How can a binder grip a site where greasy and polar chemistry lie side by side? This surface of a pyridoxamine 5'-phosphate oxidase putative domain-containing protein from Micromonosporaceae mixes tryptophan, valine, proline and leucine with charged groups. A partner has to cover the nonpolar parts without stranding the polar ones away from water.

The target sequence is: MTTAPAPELLAEAVKKAAVAWISCGGADPRPVWVVPLEGRLYTVVGPREQPDPGLSRDQRPLVTLRGDHGGAIVTFPASASRVDPGGEAWDELVGQLSAKRLNLSGDDDTAARWAAECAVWELAG

The starting design, a helical minibinder of 92 residues, is: SEELEKEIEKLFEQIEEAIKKGELPSELLKELSKKLREIAEAETSESKREFLSFSAMQVDIFKKIAENPRVLKRKGKKIIKALAPMYEAIRQ

Computed backbone of the complex, before any changes:
Amino acid sequence: MTTAPAPELLAEAVKKAAVAWISCGGADPRPVWVVPLEGRLYTVVGPREQPDPGLSRDQRPLVTLRGDHGGAIVTFPASASRVDPGGEAWDELVGQLSAKRLNLSGDDDTAARWAAECAVWELAG
Amino acid sequence: SEELEKEIEKLFEQIEEAIKKGELPSELLKELSKKLREIAEAETSESKREFLSFSAMQVDIFKKIAENPRVLKRKGKKIIKALAPMYEAIRQ
């Protein structure tokens, strides 16, 4: 199946990632915008964001990250965890993700909207 | 369509060049957002259509960044890094 990438290659690819191709349940990979934070990838899915590539149904996806020229850099099995919007760390996490998304914000409601309407998924290799 | 894909490719190259030169790519980003929405309107795959529409929204955010030269100087490299994989995803 998939050969695990060298840890250093995976860490560098994760640090630089903006788009990930996610395959859930053996389905064709679907591209989603991701945000790297502290060695993990985050993606927000739902209304006014992007569609869920299948994470709600399969939390063991295959994730592919690609380089600037479009070639695959790494493919790895990931564990996907939904971030609890009621958790103590929610506001801080959403603030960090919003800042890294190049969202120059005039939208003070991002944390509330994501909690009410969306799902935030953490992807770890 | 191959014609639209070539137009998108040229826009990405022009935007990258403008950012590297410290030039304001605002009109190019506006045009890119418009083209992404046009492709999305014609796309039959629901997943790809939604990705294109979300990508167009992200490009609109990049346009707002590009209207402020100080912010563009700080964040232009991140814009380039985001555009390359987006372009590759659109080609898939």

All structures and binding effects here are computed, and none is measured. Each mutant is built on and compared with the reference, the best design so far. Substitutions are always in the binder, whose third and fourth helices face the target.

## Positions 65, 81 and 88

What do I65V, K81I and E88Y do together? I65 rests against target L102 and L104, while K81 and E88 only graze target A18 and H69, respectively.

The mutant is predicted to be severely damaging, with no reliable placement on the target. Shortening I65 may weaken its contact with the leucines, and losing two charges may also matter.

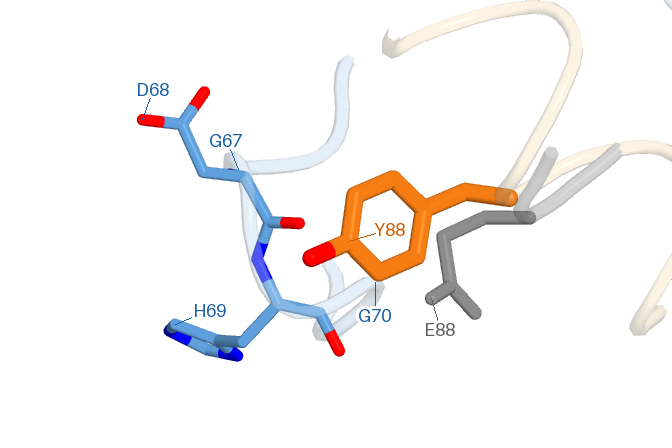
E88Y is overlaid on the reference pose near target D68 and H69, with the old side chain gray, the new one orange and target residues blue. In every panel, a dashed line is a polar contact in that particular model; some don't hold up in repeat predictions, and the text doesn't count them.

## Positions 51, 54 and 79

How does the binder respond to F51L, F54M and I79L? F51 lies against target P31 and W33, F54 meets target W33, E49 and Q50, and I79 brushes target L102.

This set is predicted to be very damaging, and the binding position becomes uncertain. All three replacements are hydrophobic, which suggests that shape counts too: leucine and methionine lack the flat face of an aromatic ring.

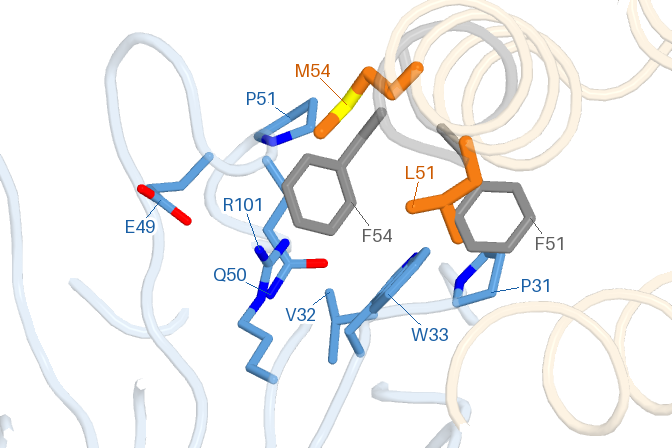
F54M and F51L are shown with target P31, W33, E49 and Q50.

## Positions 61, 62 and 89

What follows from I61K, F62R and A89R? I61 lightly touches target L102 and N103, F62 leans on target L102, and A89 sits against target W21.

The combination is predicted to be heavily damaging, and no dependable complex emerges. Long, charged side chains are probably costly to bury against leucine and tryptophan.

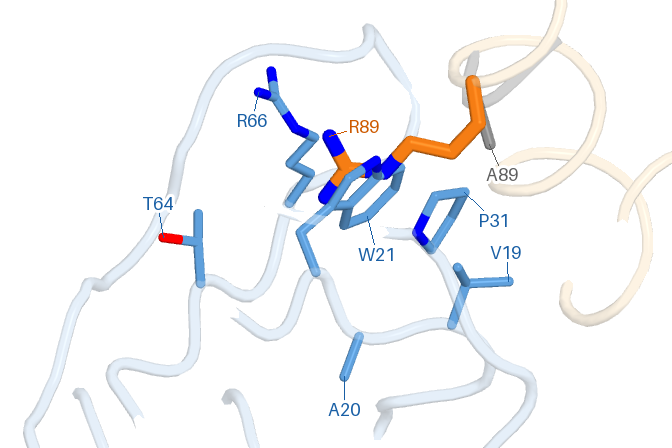
A89R is overlaid on the reference pose near target V19, W21 and R66.

## Positions 51 and 78

What is the effect of F51A with K78E? The F51 ring covers target P31 and W33, and K78 runs alongside target L102.

The pair is predicted to be strongly damaging, leaving the binder without a settled position. Alanine likely leaves a hollow where the ring sits, though the charge reversal could contribute.

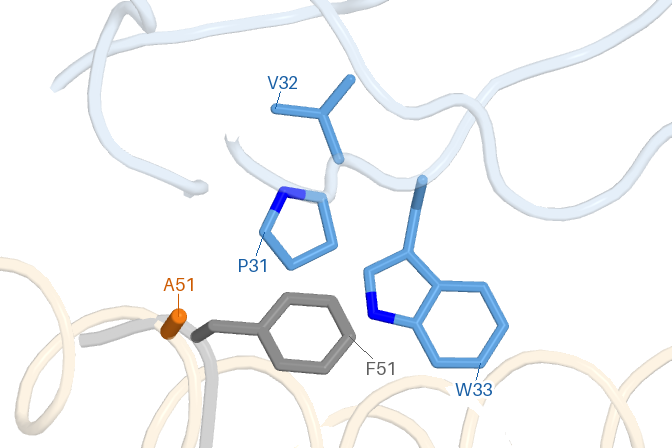
F51A is overlaid on the reference pose beside target P31, V32 and W33.

## Positions 47, 58 and 82

How do S47E, Q58E and A82K fare? S47 contacts target R30, while Q58 and A82 both adjoin target W33.

Together they are predicted to be highly damaging, with no trustworthy binding mode. Glutamate might pair with the arginine, but the other substitutions put charges beside the tryptophan, plausibly at a greater cost.

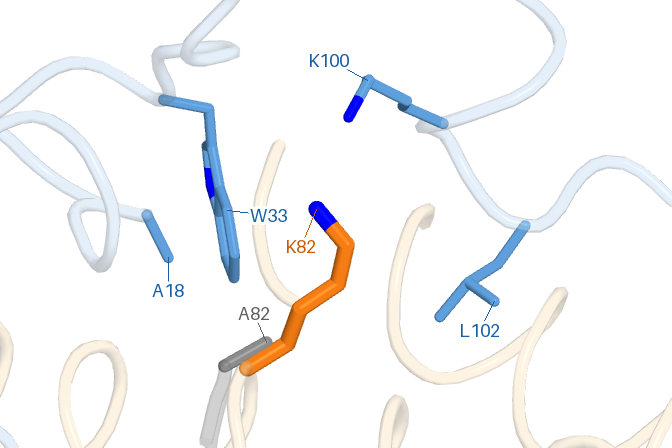
A82K is shown with target A18, W33, K100 and L102.

## Positions 47 and 82

What about S47G with A82F? S47 sits by target R30, and A82 offers just a methyl group to target W33.

This mutant is predicted to be advantageous and becomes the reference. F82 spans target W33, R101 and L102, G47 only skims target R30 and P31, and binder E46 gains a salt bridge to target R30. The ring may fill empty space while glycine lets the helix settle, but their contributions cannot be separated.

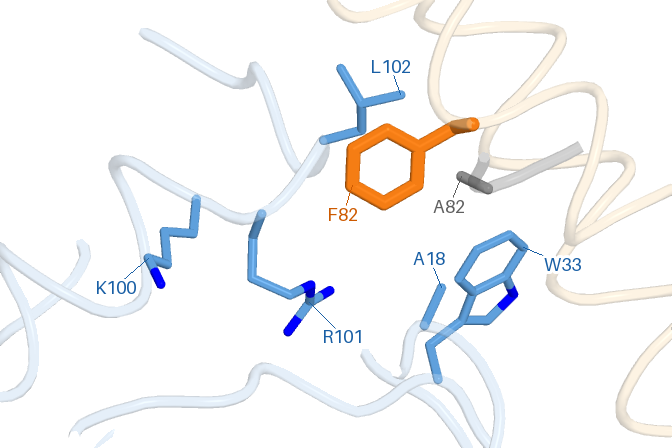
A82F is shown with target W33, R101 and L102.

## Positions 47, 54 and 61

What happens with G47E, F54Q and I61E? G47 grazes target R30 and P31, F54 contacts target W33, E49 and Q50, and I61 just reaches target N103.

The trio is predicted to be severely damaging, and the complex is poorly defined. Glutamine may be a weak substitute for a ring against the tryptophan, though either new charge could share the blame.

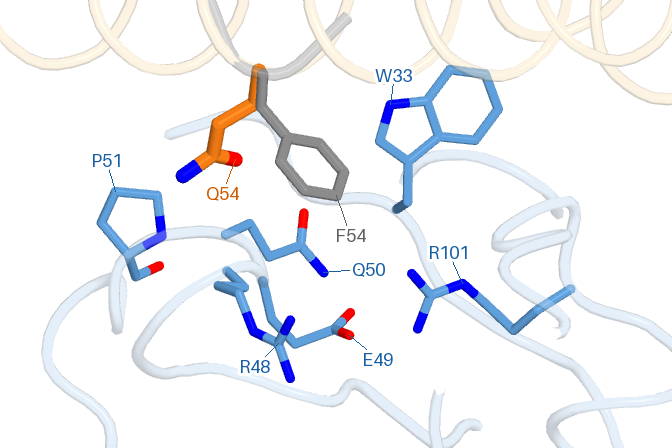
F54Q is overlaid on the reference pose near target W33, E49 and Q50.

## Positions 51 and 64

What comes of F51L with K64M? F51 now touches target V19, P31 and W33, whereas K64 has no lasting target contact.

These substitutions are predicted to be very damaging, with no convincing placement. Since position 64 is outside the interface, loss of the F51 ring is the likelier cause.

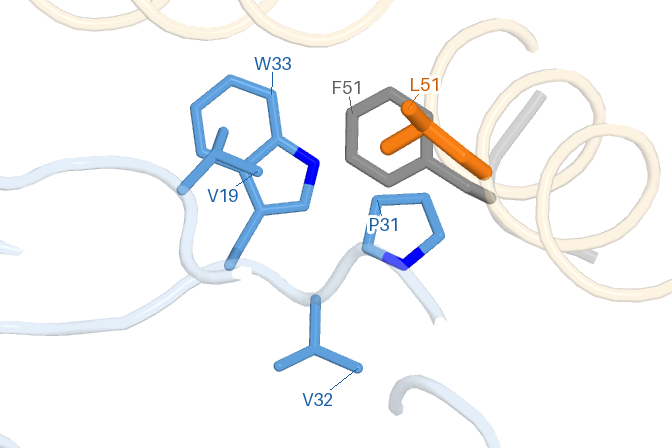
F51L is overlaid on the reference pose beside target V19, P31 and W33.

## Positions 47, 50 and 54

How does the design take G47E, E50S and F54Q? G47 lies near target R30 and P31. E50 forms a salt bridge with target R30 and touches target P51, while F54 adjoins target W33, E49 and Q50.

The result is predicted to be strongly damaging, with the binder's position unresolved. Giving up both a salt bridge and a ring plausibly costs more than E47 could repay.

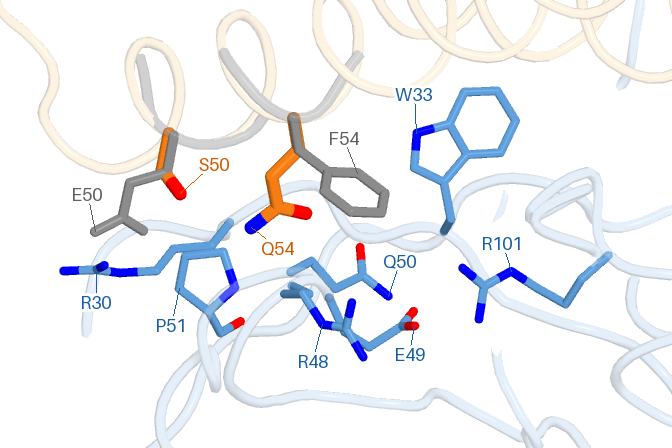
F54Q and E50S are overlaid on the reference pose near target R30, W33 and P51.

## Positions 51 and 86

What if methionine and phenylalanine trade places through F51M and M86F? Both original residues contact target W33, and F51 also meets target V19 and P31.

The exchange is predicted to be heavily damaging. The binder shifts: M51 keeps only target P31, F86 turns to target V19, P31 and V32, and the salt bridge from binder E46 disappears. Neither new residue touches target W33, which may explain the loss.

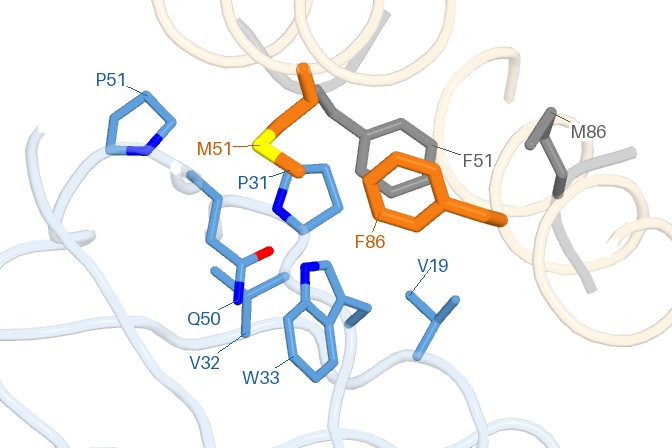
F51M and M86F are shown with target V19, P31, V32 and W33.

## Positions 54, 57 and 89

What do F54Y, M57K and A89V bring? F54 lies against target W33, E49 and Q50, M57 has no steady partner, and A89 touches target V19 and W21.

This mutant is predicted to be highly advantageous and becomes the reference. Y54 keeps the same neighbors, K57 stays clear of the target, and V89 additionally reaches target P31. Binder K48, F51 and P85 gain contacts with target W21, V32 and W33, respectively. Valine may fill the hydrophobic patch more snugly, although no substitution is tested alone.

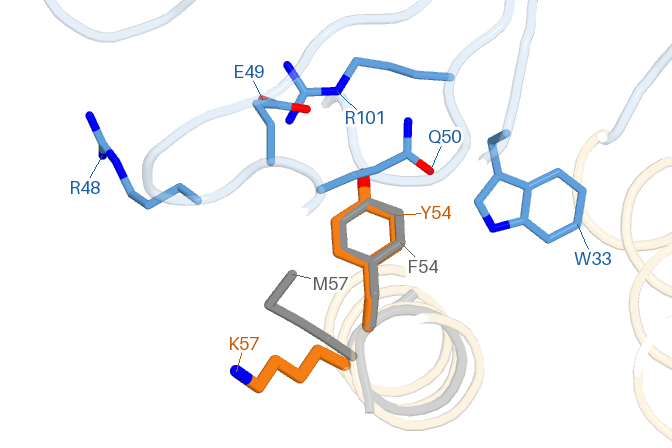
F54Y and M57K are shown with target W33, E49 and Q50.

## Positions 51, 82 and 89

What is the outcome of F51A, F82A and V89A? F51 covers target V19, P31, V32 and W33, F82 bridges target W33 and L102, and V89 meets target V19, W21 and P31.

Trimming them is predicted to be severely damaging, and no reliable complex forms in the model. Methyl groups presumably leave too much nonpolar surface uncovered.

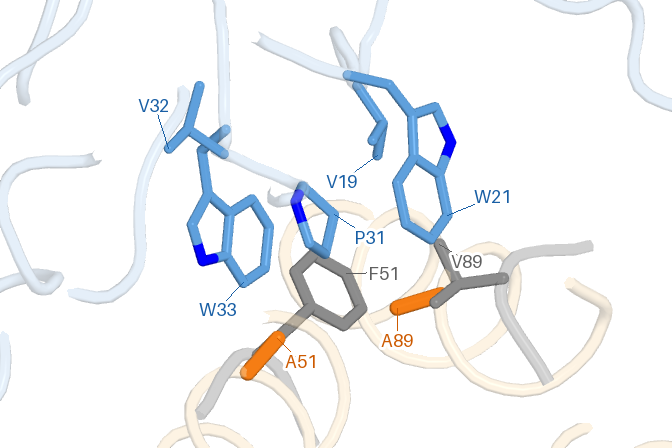
F51A and V89A are shown with target V19, W21, P31 and W33.

## Positions 54 and 82

What does moving a hydroxyl through Y54F and F82Y do? Y54 touches target W33, E49 and Q50, and F82 contacts target W33 and L102.

The swap is predicted to be tolerated, with essentially no change, so the reference stays. F54 keeps the same partners. Y82 retains its contacts and adds hydrogen bonds to the backbone of target K100 and R101. Either ring seems acceptable at both positions, unless opposing effects cancel.

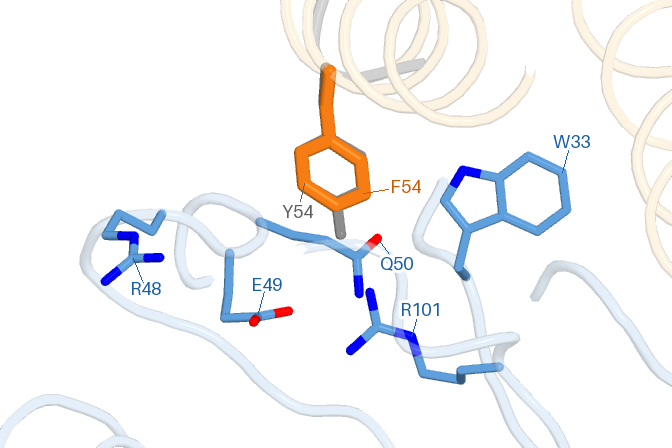
Y54F is shown with target W33, E49 and Q50.

## Positions 51 and 65

How do F51Y and I65V play out? F51 nestles against target V19, P31, V32 and W33, while I65 now only brushes target N103.

The pair is predicted to be very damaging. Y51 keeps target P31 and V32 but loses the others, and V65 has no steady contact. Binder S55 and M86 also let go of target W33, although Y54 gains a hydrogen bond to it. The added hydroxyl probably fits poorly in this nonpolar spot.

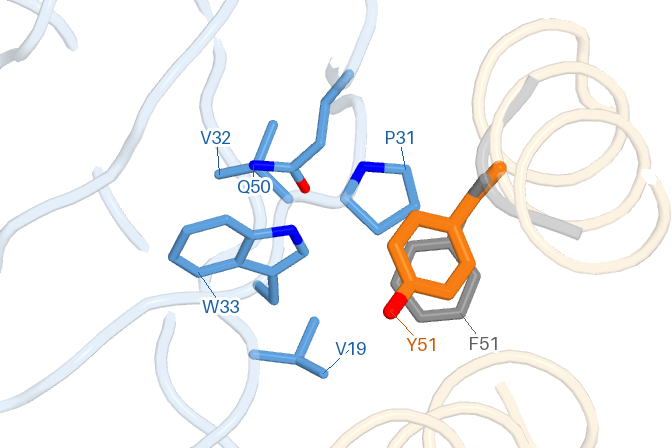
F51Y is shown with target V19, P31, V32 and W33.

## Positions 47 and 51

What results from G47E with F51A? G47 skims target R30 and P31, next to where F51 covers target V19, P31, V32 and W33.

This mutant is predicted to be strongly damaging, with no well-defined placement. Losing the ring may be enough to explain this, so the effect of glutamate remains unclear.

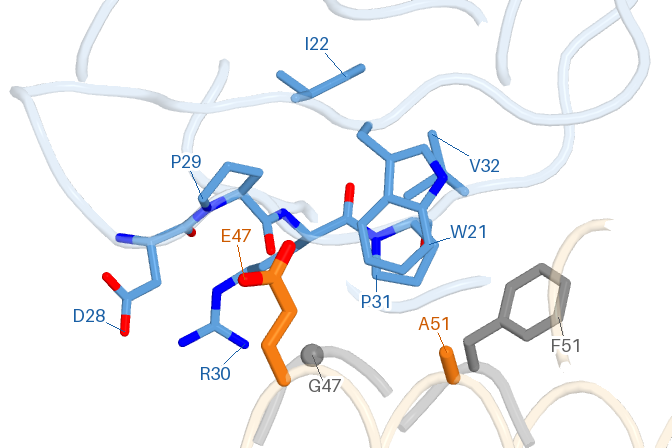
F51A and G47E are overlaid on the reference pose near target R30, P31 and V32.

## Positions 51 and 78 revisited

How do F51A and K78E behave in the current reference? F51 holds the same patch, and K78 touches target L102 while hydrogen bonding to the backbone of target A99 and R101.

They are again predicted to be highly damaging, leaving the binding mode uncertain. Beyond the missing ring, glutamate cannot donate hydrogen bonds to backbone carbonyls as lysine does, which may add to the cost.

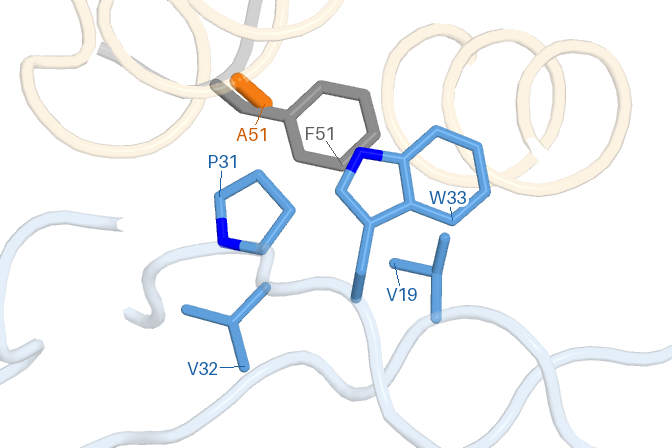
F51A is overlaid on the reference pose beside target V19, P31, V32 and W33.

## Positions 47, 62 and 92

What changes with G47Y, F62L and Q92R? G47 grazes target R30 and P31, and F62 rests on target L102. Q92 touches target W21 and hydrogen bonds to target R66.

The set is predicted to be heavily damaging. Y47 makes broad contact, including with target P31, P51 and P53, and L62 still meets target L102. However, binder E46 loses its salt bridge, and R92 brings positive charge close to target R66. Crowding and repulsion may outweigh the added contact.

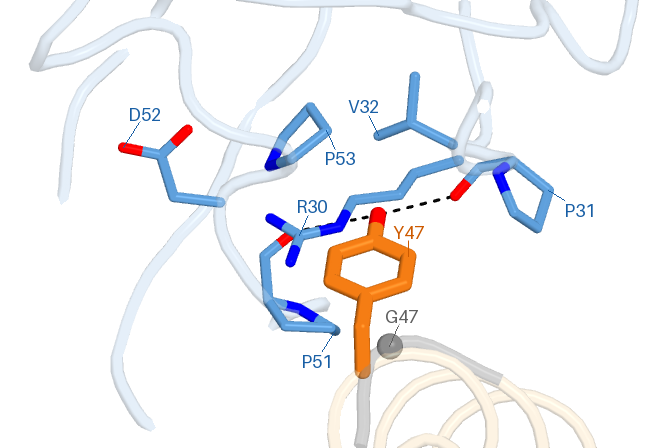
G47Y is shown with the old binder overlaid on the new pose, near target R30, P31 and P51.

## What this target asks of a binder

The best design carries S47G, F54Y, M57K, A82F and A89V, and is predicted to bind far better than the start: SEELEKEIEKLFEQIEEAIKKGELPSELLKELSKKLREIAEAETSEGKREFLSYSAKQVDIFKKIAENPRVLKRKGKKIIKFLAPMYEVIRQ

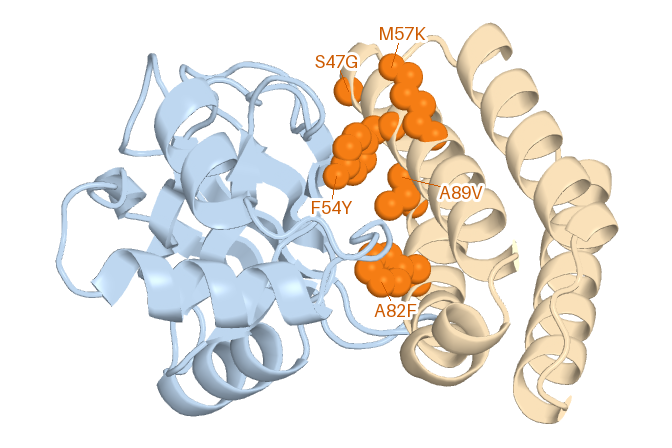
The final complex shows the target in pale blue and the binder in pale orange, with side chains that differ from the start as orange spheres.

The predictions favor a hydrophobic center around target W33, built from binder F51, M86 and aromatic rings at positions 54 and 82, with a hydrogen bond from S55. Phenylalanine at 51 looks especially important: every mutant replacing it fares much worse, though each carries other substitutions. Binder V89 suits the patch of target V19, W21 and P31, while F62 and I79 cover target L102.

At the rim, the favored design pairs binder E46 and E50 with target R30 and keeps position 47 small. Binder K78 hydrogen bonds to the target backbone, Q58 to target N103, and Q92 to target R66. The predictions argue against shrinking the central rings, adding a hydroxyl at 51, placing charges against the target's tryptophans, or facing target R66 with another positive charge.